# Reading a minibinder's interface with serine acetyltransferase

The starting design is a 70-residue minibinder that meets its target, serine acetyltransferase from *Aliarcobacter butzleri*, with a helix and a β-sheet. Every structure and binding outcome described here is computed, not measured.

Target sequence: MFKDLLNILRIEKKNYIQDKNLFLVYLIEPRFRVNVYFRLGKYLSTKKNIFAKIYKKYLQNLLMIKYGFHTTFDVQIGIGLRIVHLGGINIHGNAIIGENFTVLDNVSIGQAKRRDGENVPTIGNDVYVGSCSKIVGKIKVGDNVTIGTMTLVNKDVADNQTVVGIPFKVISQ

Starting binder: MSPKVRRAFNRKKRELSRIIRDRERDDDRGRRVRDIEYYMYDKGNGLYTFKARYRDSNGNTWSYYMFAFV

Computed backbone of the complex, before any changes:
């Protein structure tokens, strides 16, 4: 329901600016505009009429071209999405991402092989992904994981780990 | 638990189960897929979060999360 959309956005607004109303944050904070368009696109995906389909397509293109946030509205991302830096973010529509996901710029989450569509990552709650990192393949990332800058994650990462590098190493747990 | 919340929980159990079994299908370890534990948390204002926890064929434990407004 549209009320549920607004409730999600009130929660996610607080990741950016806590002391201003929803409309003001939308106007002044481009990172929050991504949250608004993403959640609206998912809401429109529940509608069957042609106008909703057209507007959903517009939102998908707007997100990809203007905001560098490339995904489909099939992607499952829990409440609390936080974008620290915009641009170059690519998330495969089959990915499953938990609550309070924090993502920086130039992050890719997807398949390791071309045309490997269902072999994409599953990511838990409270995960942080640093700039220029790639999370690829049929792997699992646990809860409360920190992925550092320029990190290739191509194998499972357990809960509470911090990983960095190519190939990645666990540097704390 | 209200009947409405119970129905929502049952729907989310089925959805989480399908996702987990689909993701673990390559291992052909059917027994592990059948031992999924489900949790539901009331977050207030009609918001519920749902957790499915399971052990994969290698013995590692994983959790999947969803939410719904009820």
């Amino acid at each position: 329901m549209f009320k549920d959309l607004l409730n999600i956005l009130r929660i996610e607004k607080k990741n950016y600016i806590q002391d201003k109303n929803l409309f003001l944050v939308y106007l002044i904070e481009p990172r929050f505009r991504v949250n608004v368009y993403f959640r609206l696109g998912k809401y429109l995906s529940t509608k069957k009429n042609i106008f909703a389909k057209i507007y959903k397509k517009y939102l998908q293109n707007l997100l990809m071209i203007k905001y560098g946030f490339h995904t489909t509205f099939d992607v499952q991302i829990g409440i609390g999405l936080r974008i620290v830096h915009l641009g170059g973010i690519n998330i495969h529509g089959n990915a499953i991402i938990g609550e309070n996901f924090t993502v920086l710029d130039n992050v890719s989450i997807g398949q390791a092989k071309r045309r490997d569509g269902e072999n994409v990552p599953t990511i838990g709650n409270d995960v942080y992904v640093g700039s220029c990192s790639k999370i690829v393949g049929k792997i699992k990332v646990g809860d409360n994981v920190t992925i550092g800058t320029m990190t290739l994650v191509n194998k499972d990462v357990a809960d509470n780990q911090t990983v960095v590098g190519i190939p990645f190493k666990v540097i704390s747990q | 638990m209200s009947p409405k919340v119970r129905r929502a929980f049952n729907r989310k159990k089925r959805e989480l189960s399908r996702i987990i079994r689909d993701r673990e299908r390559d291992d052909d370890r059917g027994r592990r897929v059948r031992d999924i534990e489900y949790y539901m948390y009331d977050k207030g204002n009609g918001l519920y979060t749902f957790k499915a926890r399971y052990r994969d064929s290698n013995g590692n434990t994983w959790s999947y999360y969803m939410f719904a407004f009820v």

From the binder's first helix, Arg23 reaches a target loop and Glu24 pairs with target Lys140. The binder's third strand lays Trp62, Tyr64, Tyr65, Phe67 and Phe69 across target loops and a helix. Each variant is compared with the template, the best design so far, which is initially this one.

## F67E

What happens when glutamate takes this third-strand position? Predicted affinity decreases. Binder Phe67 rests against target Ile8, Gly78 and Ile79. Glutamate gains a hydrogen bond to the Ile79 backbone but loses Ile8 and sits near the target's like-charged Glu99, probably a poor trade.

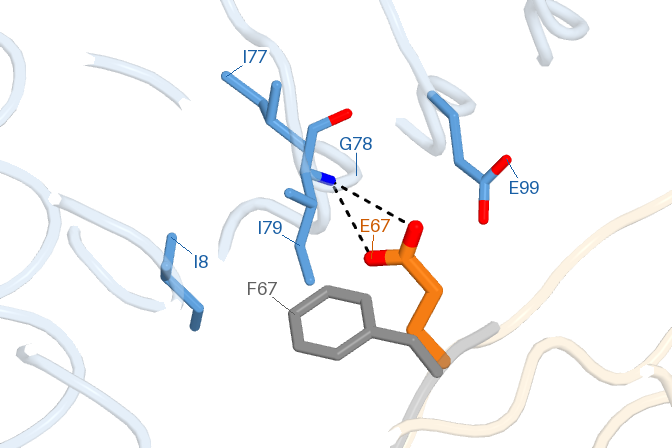
F67E near target Ile8, Gly78, Ile79 and Glu99, with the old side chain gray, the new one orange and target residues blue. Only one of the repeated predictions is pictured each time, with dashes for its possible hydrogen bonds; the discussion ignores those that don't recur across predictions.

## W62D

Can aspartate stand in for tryptophan on the same strand? Predicted affinity falls sharply. Binder Trp62 covers target Lys140, Gly142, Asp156 and Val157, whereas the variant has no reliable placement. Aspartate probably offers too little surface and may repel Asp156.

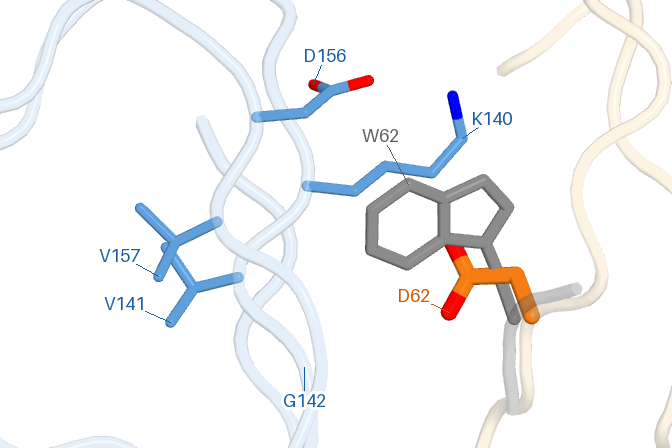
W62D laid onto the earlier pose, near target Lys140, Gly142, Asp156 and Val157.

## S63D

How does aspartate fare one position along? It brings a large decrease in predicted affinity. Binder Ser63 only grazes target Asp143, so a negative charge here could cause repulsion. That remains an inference, since the resulting complex is too uncertain to inspect.

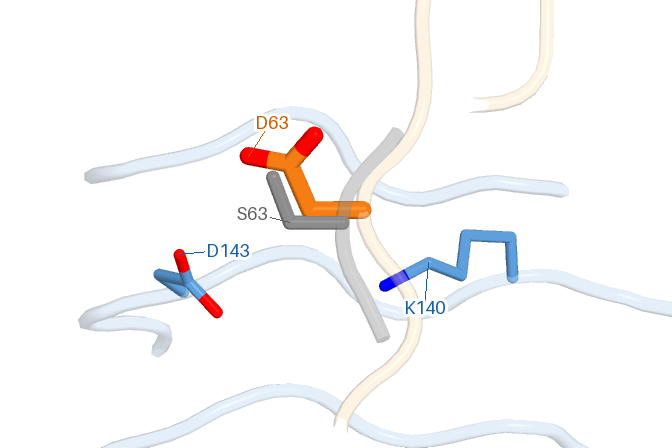
S63D near target Lys140 and Asp143.

## D26S

What does serine do in the loop after the first helix? Predicted affinity is essentially unchanged. Binder Asp26 has no consistent partner here, while serine hydrogen-bonds to target Lys138. An added bond need not bring a net gain, and the template keeps aspartate.

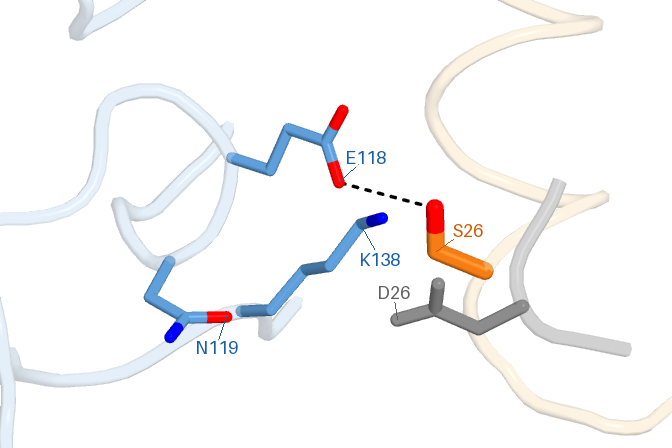
D26S near target Glu118, Asn119 and Lys138.

## F67T

Does a small, uncharged side chain suit position 67? Predicted affinity decreases. Threonine touches target Ile79 and hydrogen-bonds to Glu99, but gives up Ile8 and Gly78. Both replacements at this position lose Ile8, suggesting that the ring's nonpolar reach matters more than a new hydrogen bond.

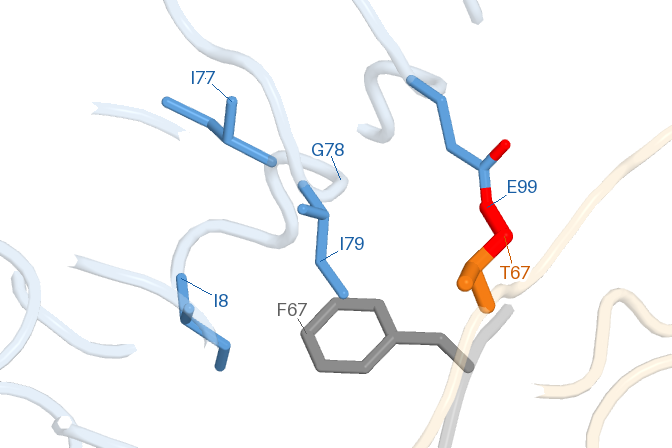
F67T near target Ile8, Gly78, Ile79 and Glu99.

## E37R and M66Q

What follows from changing the first and third strands together? Predicted affinity increases, and both replacements enter the template. Binder Met66 only brushes target Gln76, whereas glutamine's amide hydrogen-bonds to it. Position 37 reverses its charge without steadily touching the target in either form. Neither replacement is tested alone, so the credit cannot be divided.

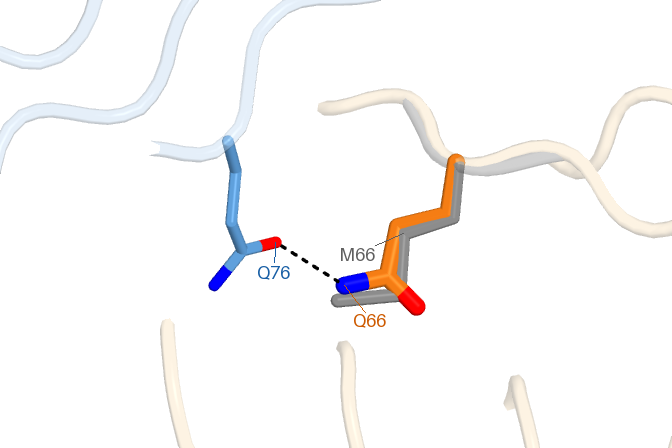
M66Q beside target Gln76.

## R23M and N45L

How do two nonpolar replacements, in the helix and a loop, fare? The decrease in predicted affinity is large, and no convincing complex emerges. Binder Arg23 hydrogen-bonds to target Thr122 and the backbones of Asn94 and Val120, which methionine's side chain cannot reproduce. Binder Asn45 has no regular target contact. Losing arginine is a plausible cause, but N45L may contribute.

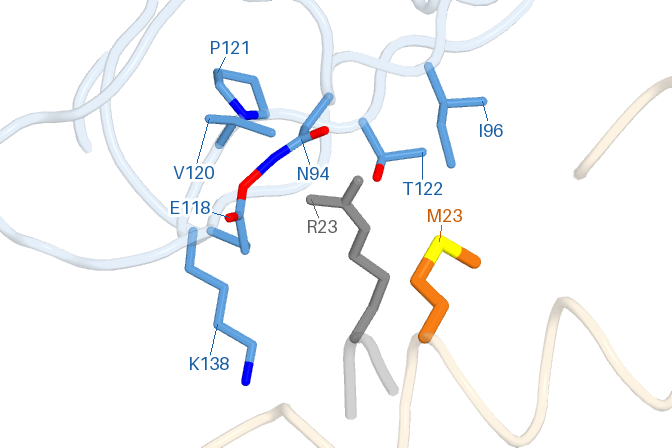
R23M near target Asn94, Ile96, Val120, Thr122 and Lys138.

## R32G

What if a loop arginine becomes glycine? Predicted affinity increases, so Gly32 joins the template. Neither residue holds a contact with the target. Elsewhere, binder Thr49 gains a hydrogen bond to target Glu99, and binder Asp22 loses a backbone bond to target Lys138. Glycine may let the loop settle differently, but the contacts give no clear explanation.

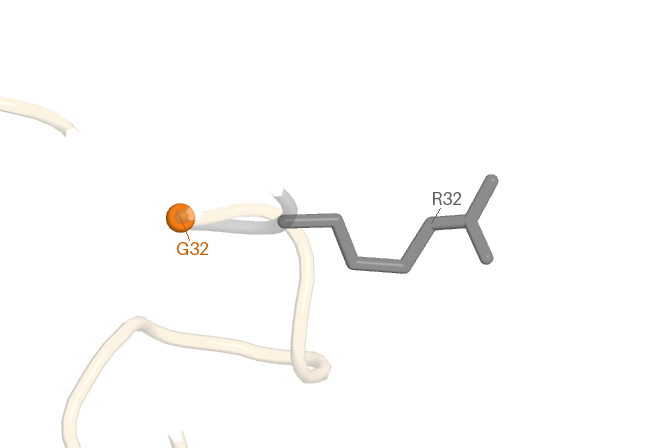
R32G, with no target residue close enough to be drawn.

## F69A

Can alanine serve at the end of the third strand? Predicted affinity drops steeply. Binder Phe69 lies against Asp4, Asn7 and Ile8 on the target helix, while alanine reaches only Asp4. New contacts from binder Asn45 and Tyr65 apparently cannot make up for the missing ring.

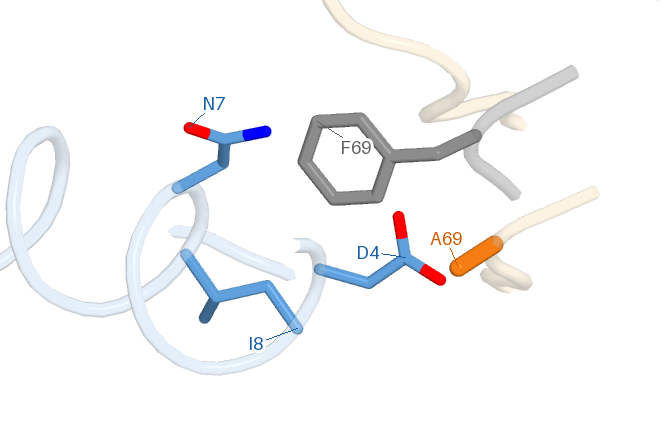
F69A near target Asp4, Asn7 and Ile8.

## D26I

How does isoleucine do at loop position 26? Predicted affinity goes down. In the current template, binder Asp26 forms a salt bridge with target Lys138, while isoleucine finds no lasting partner. Given the earlier serine result, this position seems to prefer a polar group, though not necessarily a charge.

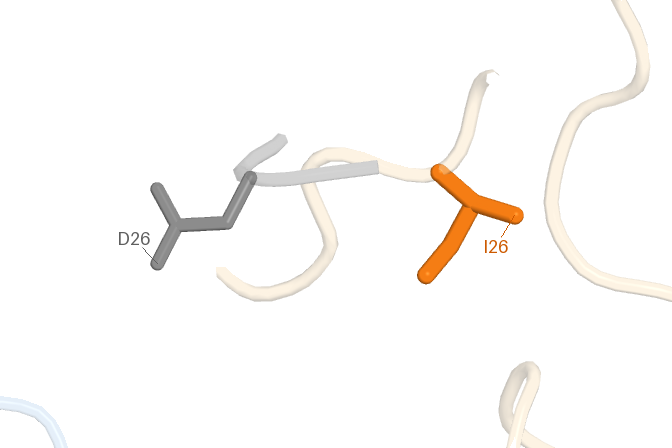
D26I, with the old binder laid onto the new pose and no target residue close enough to be drawn.

## E24P and L47R

What about proline in the helix with arginine on the second strand? Predicted affinity decreases greatly, and the binder's position becomes uncertain. Proline removes binder Glu24's salt bridge to target Lys140 and may distort the helix. Arginine puts a charge where binder Leu47 meets nonpolar target Ile79. Either could be responsible.

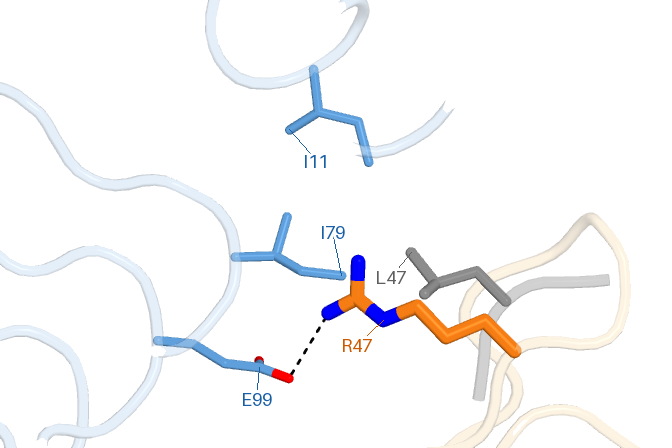
L47R near target Ile11, Ile79 and Glu99.

## R53F

Does phenylalanine suit position 53 on the second strand? A large decrease in predicted affinity follows, with no dependable model of the complex. Binder Arg53 has only a glancing contact with target Asp159, too little to explain this. Longer-range attraction or the binder's own fold might be involved.

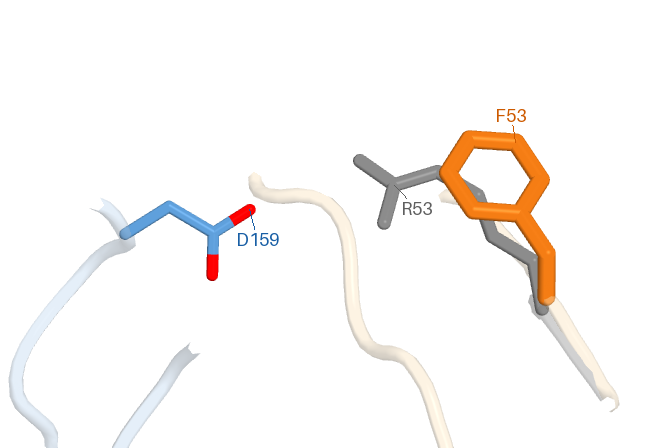
R53F near target Asp159.

## M40A

What comes of shortening a first-strand methionine? Predicted affinity rises, and the template takes Ala40. Neither side chain steadily touches the target, but other contacts shift. Binder Arg31 gains a salt bridge to target Asp156, and binder Tyr64 gains packing on target Ile96 and a hydrogen bond to Lys140. Binder Ile19 and Gln66 lose their contacts with target Ile96 and Gln76, respectively. The benefit is probably indirect, through how the binder sits.

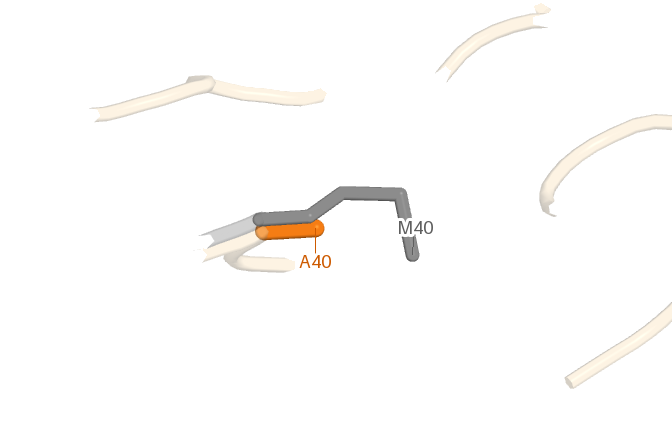
M40A, with no target residue close enough to be drawn.

## T49S and F69Q

How do polar replacements on the second and third strands combine? Predicted affinity decreases sharply. Serine keeps binder Thr49's hydrogen bond to target Glu99 but loses the packing against it. Glutamine stays on target Asp4 and hydrogen-bonds to Asn7, yet leaves Ile8, Ile11 and Ile79, all of which binder Phe69 now touches. This echoes F69A, although T49S may share the blame.

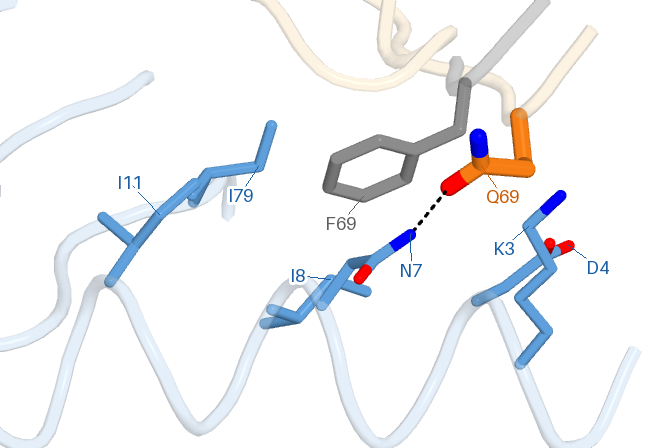
F69Q near target Asp4, Asn7, Ile8, Ile11 and Ile79.

## D27R and F69Y

What does a loop charge reversal do alongside tyrosine at position 69? Predicted affinity falls a long way, and the variant cannot be placed reliably. Binder Asp27 lies against target Lys138, which could repel arginine. Tyrosine keeps the ring but adds a hydroxyl near the target's isoleucines. The two effects cannot be separated.

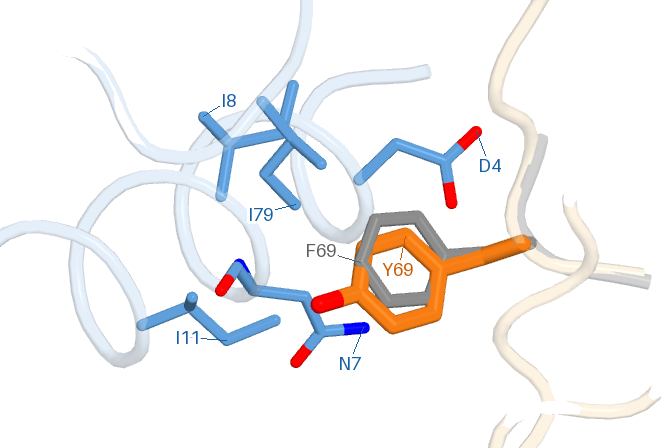
F69Y laid onto the earlier pose, near target Asp4, Asn7, Ile8, Ile11 and Ile79.

## R23K

Can lysine take over from arginine in the helix? Predicted affinity decreases. Lysine still hydrogen-bonds to target Thr122 and the Val120 backbone, and adds the Ile139 backbone. However, it loses the backbone bonds to Asn94, Pro121 and Lys138 and the packing on Ile96. Arginine's broad guanidinium group can bond in several directions, which probably matters beyond charge alone.

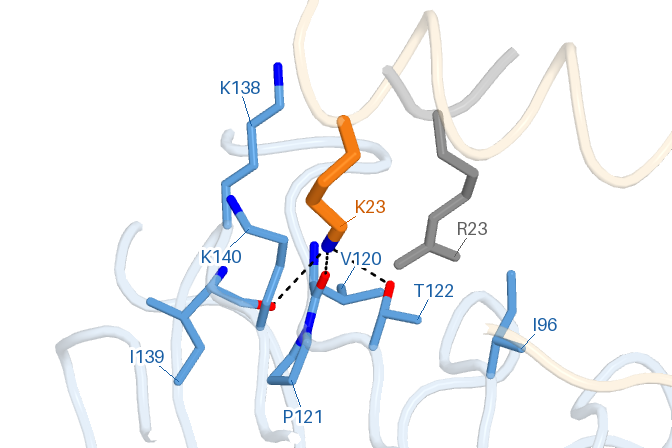
R23K near target Ile96, Val120, Pro121, Thr122, Lys138, Ile139 and Lys140.

## T49N

Is asparagine interchangeable with threonine on the second strand? The variant shows a large decrease in predicted affinity. Like binder Thr49, asparagine touches and hydrogen-bonds to target Glu99, so the contacts do not explain the result. Threonine's β-branched side chain favors strands, and may support the sheet better than asparagine or serine.

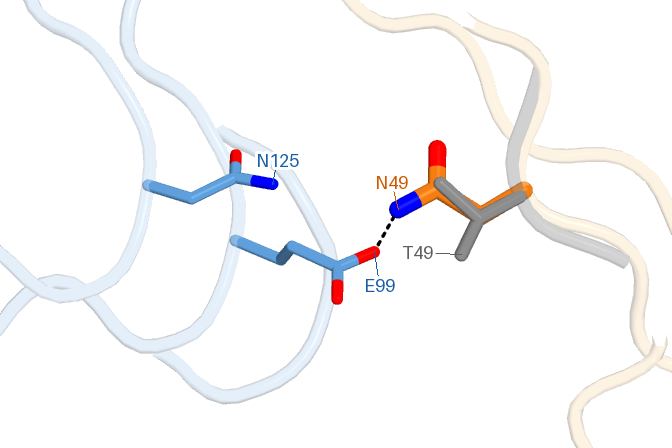
T49N near target Glu99 and Asn125.

## What the predictions favor

The best design carries R32G, E37R, M40A and M66Q, and its predicted affinity is far higher than that of the starting design.

Final binder: MSPKVRRAFNRKKRELSRIIRDRERDDDRGRGVRDIRYYAYDKGNGLYTFKARYRDSNGNTWSYYQFAFV

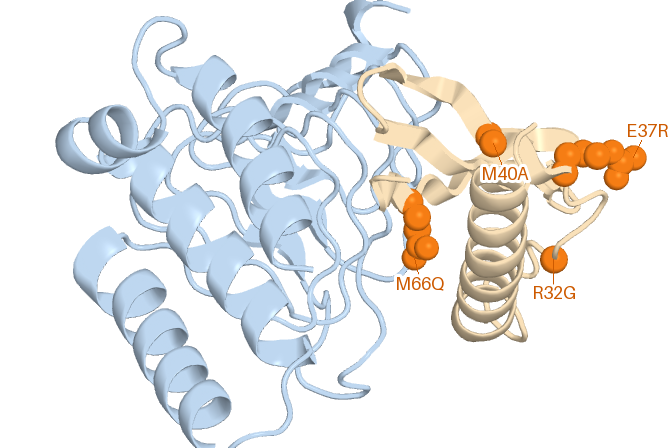
The final complex, with the target pale blue, the binder pale orange and side chains that differ from the start as orange spheres.

None of these four positions makes a steady target contact in the final, confidently modelled interface. The predictions favor keeping the main contacts and adjusting their surroundings, including small residues at binder positions 32 and 40.

This target appears to want broad nonpolar surfaces: binder Phe67 and Phe69 over its patch of Ile8, Ile11 and Ile79, and binder Trp62 across its Lys140, Asp156 and Val157. Binder Leu47, Tyr64 and Tyr65 add packing, though none is tested alone. Among the polar contacts, the predictions favor arginine at binder position 23, bonding to the target backbone and Thr122, and threonine at 49, facing target Glu99. Binder Glu24 and Arg31 supply complementary charges to target Lys140 and Asp156.

The changes to avoid are trading aromatic rings for small or polar side chains, adding acids near target Glu99, Asp143 or Asp156, and making binder position 26 or 53 nonpolar. Even a replacement that keeps the same charge or hydrogen bond can lower predicted affinity.